User: The target is a cupin type-2 domain-containing protein from Bacillota: MLPKIPPKIIEHANGGKGRIILQPIAGPDILKDKCRVYVKATLEKGCSMGVHQHKGDGEIYYILSGHGLYTDNDTTYEVKPGDAMFCPNGSRHGLENTGEEDLVFMGLIIYDN
The starting binder is a nanobody: EVQLVESGGRLVRTGGSLRLSCAASGLTDEFDVISWFRQAPGKEREVVADIRIYIRRTWHADFVKGRFTISRDNAKNTVYLQMNSLKPEDTAVYYCARSDGLFWLEPDHWGQGTQVTVSS

Here is the predicted structure of the unmutated complex.
Amino acid sequence: MLPKIPPKIIEHANGGKGRIILQPIAGPDILKDKCRVYVKATLEKGCSMGVHQHKGDGEIYYILSGHGLYTDNDTTYEVKPGDAMFCPNGSRHGLENTGEEDLVFMGLIIYDN
Amino acid sequence: EVQLVESGGRLVRTGGSLRLSCAASGLTDEFDVISWFRQAPGKEREVVADIRIYIRRTWHADFVKGRFTISRDNAKNTVYLQMNSLKPEDTAVYYCARSDGLFWLEPDHWGQGTQVTVSS
Repeated sequence: MLPKIPPKIIEHANGGKGRIILQPIAGPDILKDKCRVYVKATLEKGCSMGVHQHKGDGEIYYILSGHGLYTDNDTTYEVKPGDAMFCPNGSRHGLENTGEEDLVFMGLIIYDN
Repeated sequence: EVQLVESGGRLVRTGGSLRLSCAASGLTDEFDVISWFRQAPGKEREVVADIRIYIRRTWHADFVKGRFTISRDNAKNTVYLQMNSLKPEDTAVYYCARSDGLFWLEPDHWGQGTQVTVSS
């Protein structure tokens, strides 16, 4: 069983609204140089992760529960449980909770090289 | 508390080399990232390179690849930027900064900066 890593709460992440709660699933001892992070993230009602660019890595979001609006460069679309999105190196993405419940998702960041 | 002190900036000729140092203290988080940024007159700050302290993974911006190398000293909490093949366009104030590596986040601690001037 993996040891619990303390969650981090980040206000206005990447210029977003409210806060995001980040629960790391595994630390650098396990992820090493393969993946930068593996986290469970929560956006409470009205909260968002602001649009940001990935440099040297890419990110997969996998929606566990809730509903949101995903920004993929210049395009936006709604997301729901079971949806997965990939932001490749050099691209921009963001996620907003547009539902009434918490938007909970997994984040996996993979180094590009 | 995190404290960052840059040193080593000076005047050098085009084609020359220079090593900048960032003395970093208070780095206790396994997700700590130290970055070098630069700001030329009239321009926005831009990230040059970063290093994930715990695993020593490095990243370099394309405009410095092959010329600049970020590294750290095991025995000292010091992060370096080795700058080779310097050009006049590398003239800037160079900043050491700390950020949280869980997601791409703005740095939350900055050094005071060190001036690098590259003459023709």
Where do they meet?

Reply: The binder's CDR1 lies against target K8, P24 and P28, while CDR2 meets target P28, D29, R36, K55 and Y111. CDR3 covers a hydrophobic strand surface around target L22 and M49. Numbering is sequential along each chain, not by an antibody scheme. All structures and outcomes are computed rather than measured, with binding changes reflecting how a structure predictor scores each variant's interface.

User: With the start as the template, what about R to W at position 52 and F to Y at position 103?

Reply: The pair is predicted to be harmless. In CDR2, W52 loses arginine's hydrogen bond to target Y111, but removes a positive charge beside target R36 and reaches P28. In CDR3, Y103 keeps target L22 and trades V39, M49 and E59 for I10. Gains and losses may cancel, and the template stays.

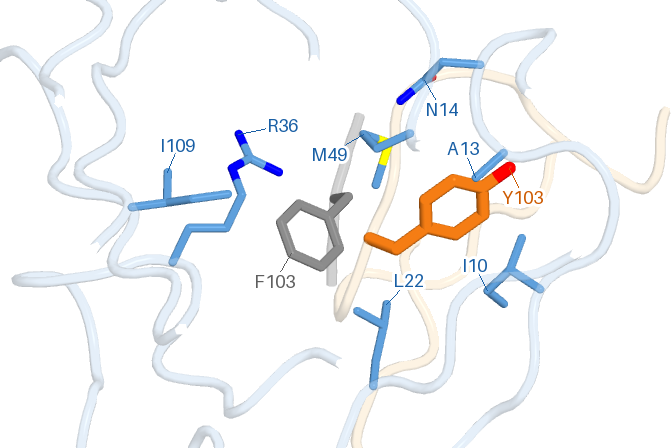
F to Y at position 103, with the old side chain gray, the new one orange, and target residues including I10, L22 and M49 blue. Throughout, dashed lines are the polar contacts of just the one model drawn; a bond that most other predictions lack is treated as absent in the text.

User: And R to T at position 52 with Y to D at position 54?

Reply: The score is about level, so neither is kept. Both shorter CDR2 side chains only graze the target, giving up hydrogen bonds to its Y111 and D29. Binder V47 and R57 pick up target K55 and D33, respectively, which may compensate.

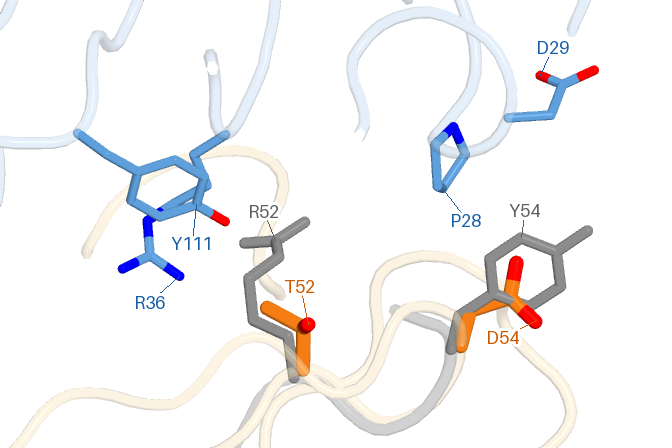
R to T at position 52 and Y to D at position 54, near target P28, D29, R36 and Y111.

User: What about D to E at position 29 and R to Q at position 52?

Reply: This is computed to be neutral, leaving the template unchanged. Binder E29 in CDR1 loses the salt bridge to target K8, while Q52 retains the hydrogen bond to target Y111. The nanobody shifts, and a new salt bridge between its D50 and target R36 may offset the loss.

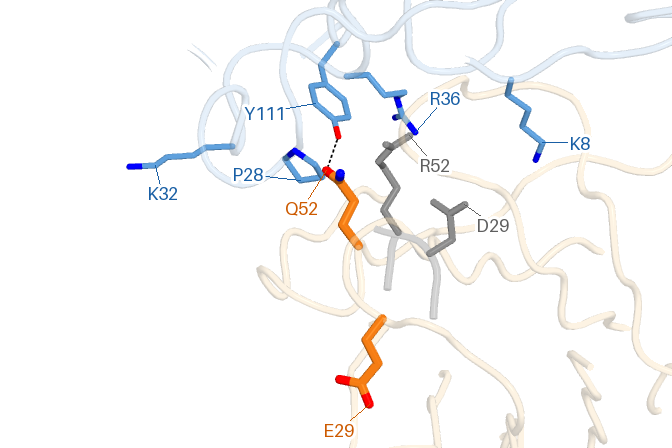
D to E at position 29 and R to Q at position 52, near target K8, R36 and Y111.

User: How do I to K at position 55 and W to Q at position 59 fare?

Reply: They are predicted to be harmful and are dropped. In the template's CDR2, I55 skims target P28, K32, D33 and Y111, and W59 rests on target K55. The variant cannot be placed reliably, so lost aromatic packing or repulsion from target K32 are only possibilities.

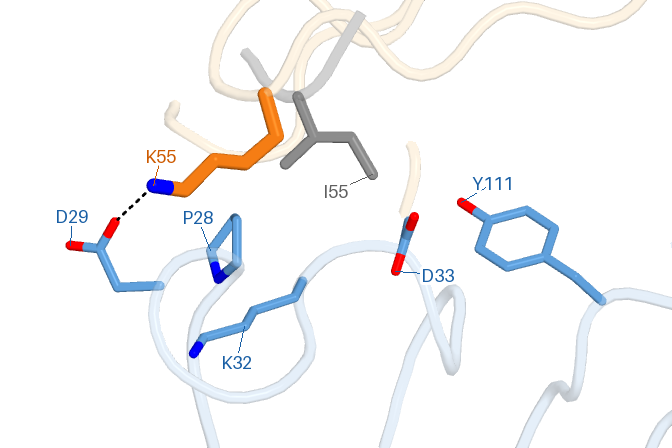
I to K at position 55, near target P28, K32 and D33.

User: What does D to L at position 100 do?

Reply: It is computed to be favorable, and L100 enters the template. This CDR3 position gives up a salt bridge to target K8 and now just brushes K8 and I10. Elsewhere, binder F31 gains contact with that lysine, binder R98 no longer holds a like charge near it, and binder V47 meets target K55. The benefit may come from these surrounding adjustments.

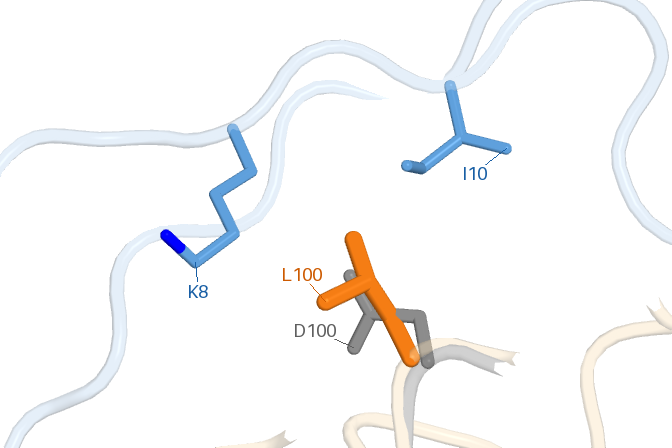
D to L at position 100, beside target K8 and I10.

User: And L to H at position 102 with F to V at position 103?

Reply: They are predicted to be harmless but are not adopted. Binder H102 still lies on target K8 and L22, exchanging V37 for P24. The smaller V103 keeps target L22 and M49 without reaching V39 or E59, suggesting that the phenyl ring is dispensable.

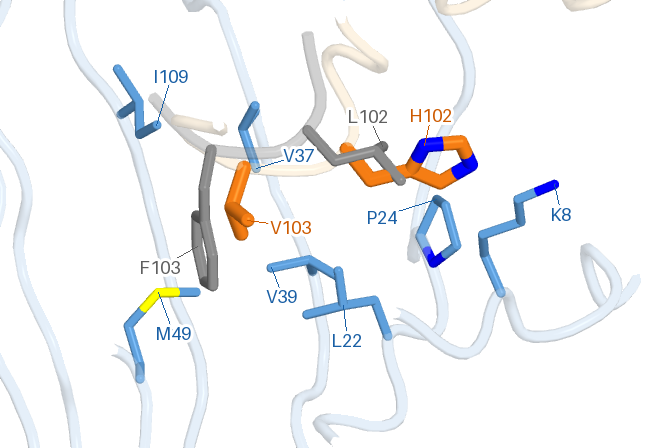
L to H at position 102 and F to V at position 103, near target K8, L22 and M49.

User: What about Y to R at position 54 and W to K at position 104?

Reply: The design ties with the template, which stays. Binder R54 turns a hydrogen bond to target D29 into a salt bridge. In CDR3, K104 does likewise with target D57, but brings positive charge near target R36, possibly cancelling the attraction.

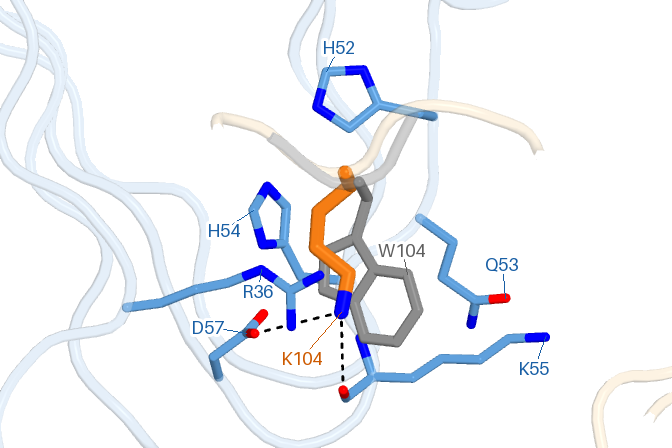
W to K at position 104, among target R36, H52, H54 and D57.

User: How about G to Y at position 101 and L to V at position 105?

Reply: This design is far inferior by the score and is discarded. In the template's CDR3, G101 sits lightly against target R36 and V37, and L105 contacts target I10. No dependable arrangement emerges for the variant. Tyrosine may not fit where glycine does, though neither mutation is tested alone.

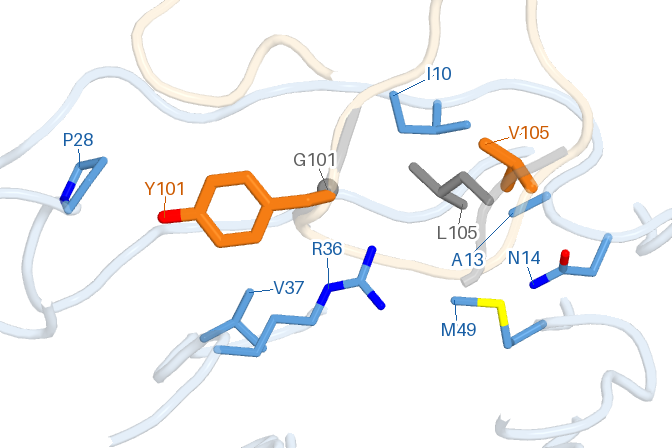
G to Y at position 101 and L to V at position 105, near target I10, R36 and V37.

User: And F to V at position 103 with L to N at position 105?

Reply: The pair is predicted to be helpful, and both join the template. Of phenylalanine's target partners, V103 retains only M49. N105 gives up leucine's packing against target I10 and hardly reaches N14. These thinner contacts do not explain the gain, and neither mutation can take sole credit.

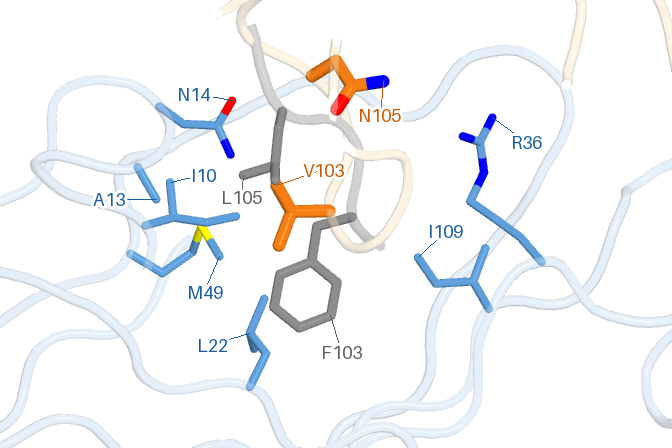
F to V at position 103 and L to N at position 105, near target I10, N14 and M49.

User: What about L to W at position 102 and N to Q at position 105?

Reply: They are computed to be unfavorable, so the template holds. W102 meets target K8, L22 and P24 just as leucine does, and Q105 remains peripheral. Binder W59 and L100 lose target K55 and K8, respectively, so the added bulk may disturb packing elsewhere.

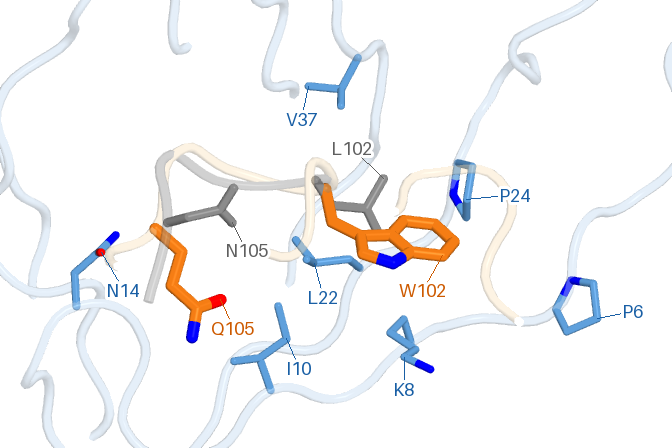
L to W at position 102 and N to Q at position 105, near target K8, N14, L22 and P24.

User: What does W to Y at position 104 do?

Reply: It is predicted to be harmless, and is not retained. Tyrosine preserves the backbone hydrogen bond to target N14 and the packing against R36 and H52. It adds hydrogen bonds to target R36, D57 and the K55 backbone, which may merely repay the cost of displacing water.

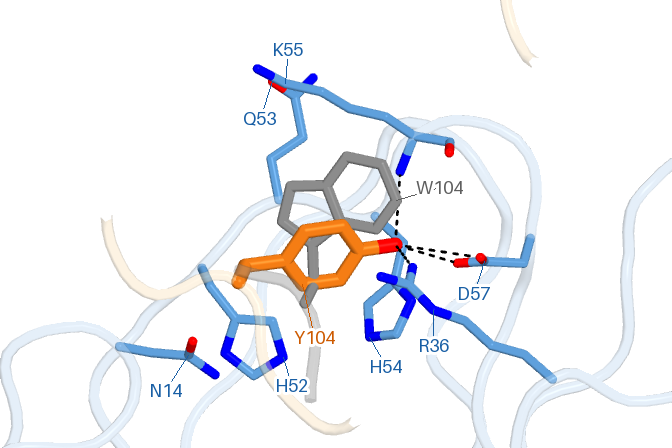
W to Y at position 104, among target N14, R36, H52 and D57.

User: And R to L at position 57 with L to Q at position 100?

Reply: These are computed to be strongly unfavorable and are dropped. In CDR2, L57 lies against target K32 and D33, losing arginine's hydrogen bond to the D33 backbone and its contact with Y111. Q100 loosens from target K8. The nanobody shifts and its Y54 leaves target P28 and D29, suggesting wider disruption of CDR2.

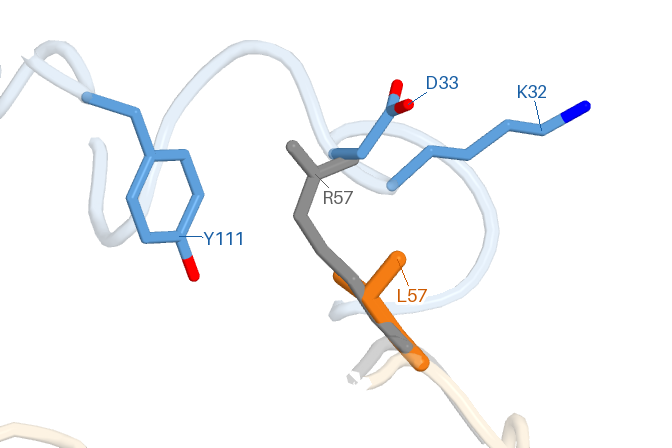
R to L at position 57, near target K32, D33 and Y111, with the old binder overlaid on the new pose.

User: How do L to V at position 100 and W to R at position 104 fare?

Reply: The score hardly moves, and the template stands. V100 contacts target I10 instead of K8. R104 forms a salt bridge with target D57 while sitting near target R36, probably the same trade-off that lysine faces.

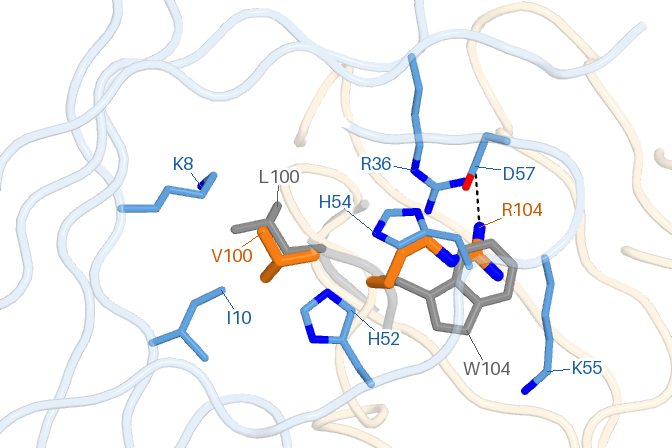
L to V at position 100 and W to R at position 104, near target I10, R36 and D57.

User: What about E to Y at position 30?

Reply: It is predicted to be very harmful, so glutamate stays. Either side chain at this CDR1 position rests on target P28, but with tyrosine, binder R52 loses its hydrogen bond to target Y111. The effect may be indirect, and the contacts do not account for its size.

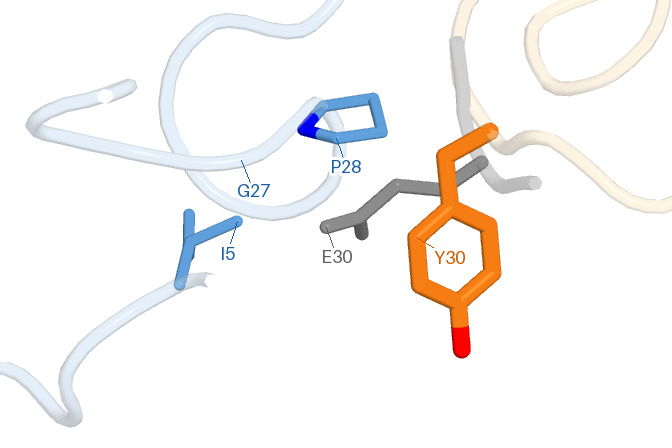
E to Y at position 30, beside target I5, G27 and P28.

User: And R to I at position 52 with V to L at position 103?

Reply: This design is inferior by the score and is set aside. L103 adds target I10 and A13 to M49, but I52 loses the packing against target R36 and cannot hydrogen-bond to Y111. Binder Y54 and R57 also lose hydrogen bonds, so a looser CDR2 may outweigh the extra packing.

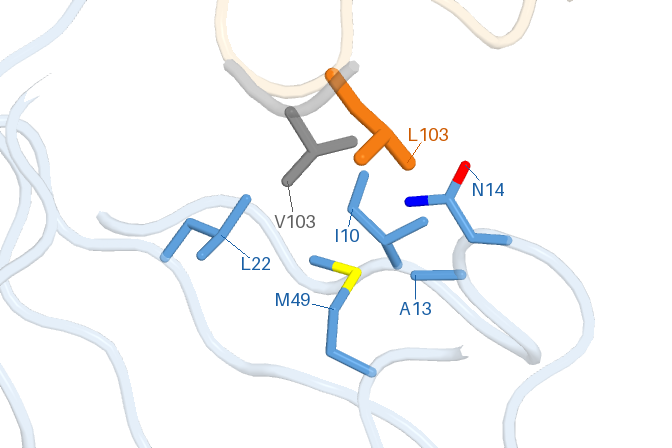
V to L at position 103, near target I10, A13 and M49.

User: How about W to P at position 104 and E to N at position 106?

Reply: This design is superior by the score and becomes the template. P104 keeps the backbone hydrogen bond to target N14 and the contact with H52, exchanging target R36 and K55 for H54 and I109. Further along CDR3, N106 bonds to the target's N14 backbone, where glutamate has no stable partner. Proline may also stiffen the loop, but the mutations' contributions cannot be separated.

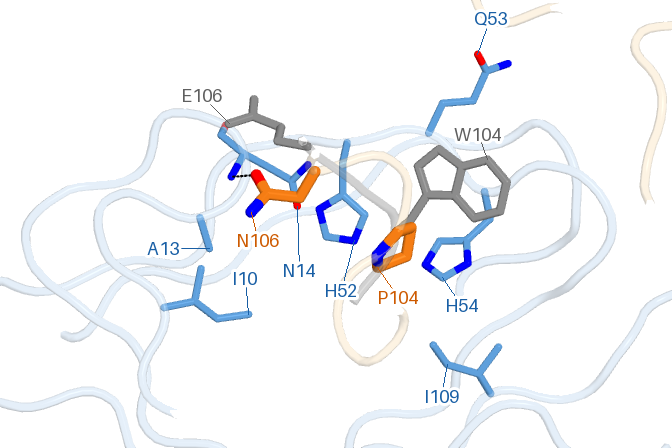
W to P at position 104 and E to N at position 106, near target N14, H52, H54 and I109.

User: What about R to E at position 52 and L to V at position 100?

Reply: They are computed to be neutral and are not carried forward. E52 replaces the like-charge pairing with a salt bridge to target R36 and still bonds to Y111, while V100 keeps target K8. However, binder P104 loses target N14 and H52, perhaps erasing any benefit.

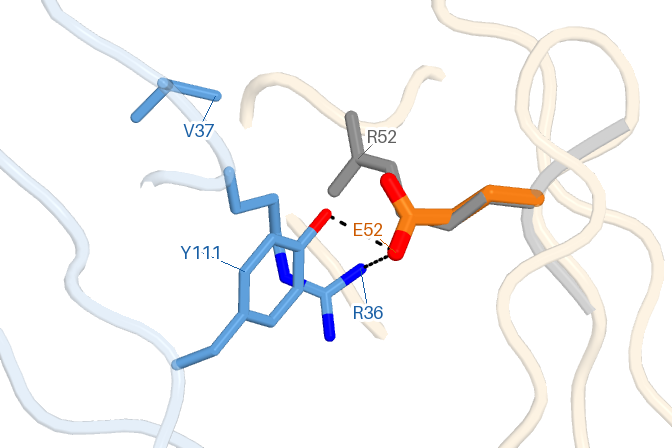
R to E at position 52, near target R36, V37 and Y111.

User: And E to L at position 30?

Reply: It is predicted to be harmful, and the template is kept. Leucine still touches target P28, but binder Y54 loses its hydrogen bond to target D29. As with tyrosine, a more hydrophobic residue here seems to unsettle CDR2.

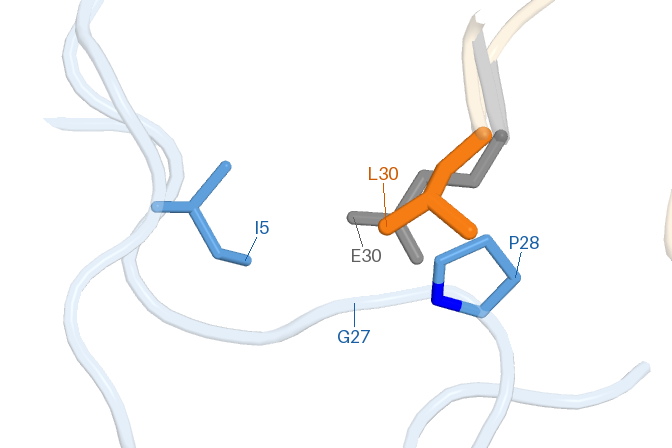
E to L at position 30, beside target I5, G27 and P28.

User: Which design ranks highest overall?

Reply: The one carrying L100, V103, P104, N105 and N106, all in CDR3. It is far superior to the start by the score, with a moderately confident predicted interface. Its sequence is: EVQLVESGGRLVRTGGSLRLSCAASGLTDEFDVISWFRQAPGKEREVVADIRIYIRRTWHADFVKGRFTISRDNAKNTVYLQMNSLKPEDTAVYYCARSLGLVPNNPDHWGQGTQVTVSS

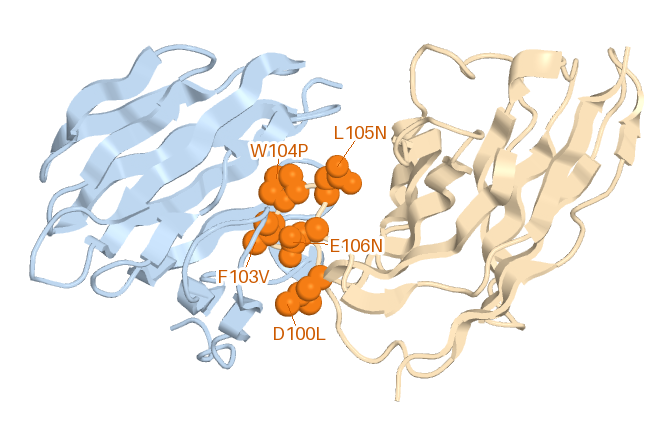
The whole final complex, with the target pale blue, the binder pale orange, and side chains that differ from the start as orange spheres.

User: What does this target want from a binder?

Reply: The predictions favor modestly sized hydrophobic residues in CDR3: L100 on target K8, L102 on target L22 and P24, V103 on target I10 and M49, and P104 against target H52, H54 and I109. Binder positions 104 to 106 add hydrogen bonds to target N14, with small polar asparagines at 105 and 106.

In CDR1, they favor E30 and aromatic F31 beside target P28. CDR2 contributes Y54 at target P28 and D29, R52 and R57 at target Y111, and W59 at target KK-free packing aside, K55. Position 52 accepts varied side chains, and designs adding salt bridges bring no predicted gain.

The clearest substitutions to avoid are tyrosine and leucine at binder position 30. Y101, L57, W102, I52, K55 and Q59 in the binder also warrant caution, as do Q100, L103, V105 and Q105, although each is computed to be unfavorable only as part of a pair.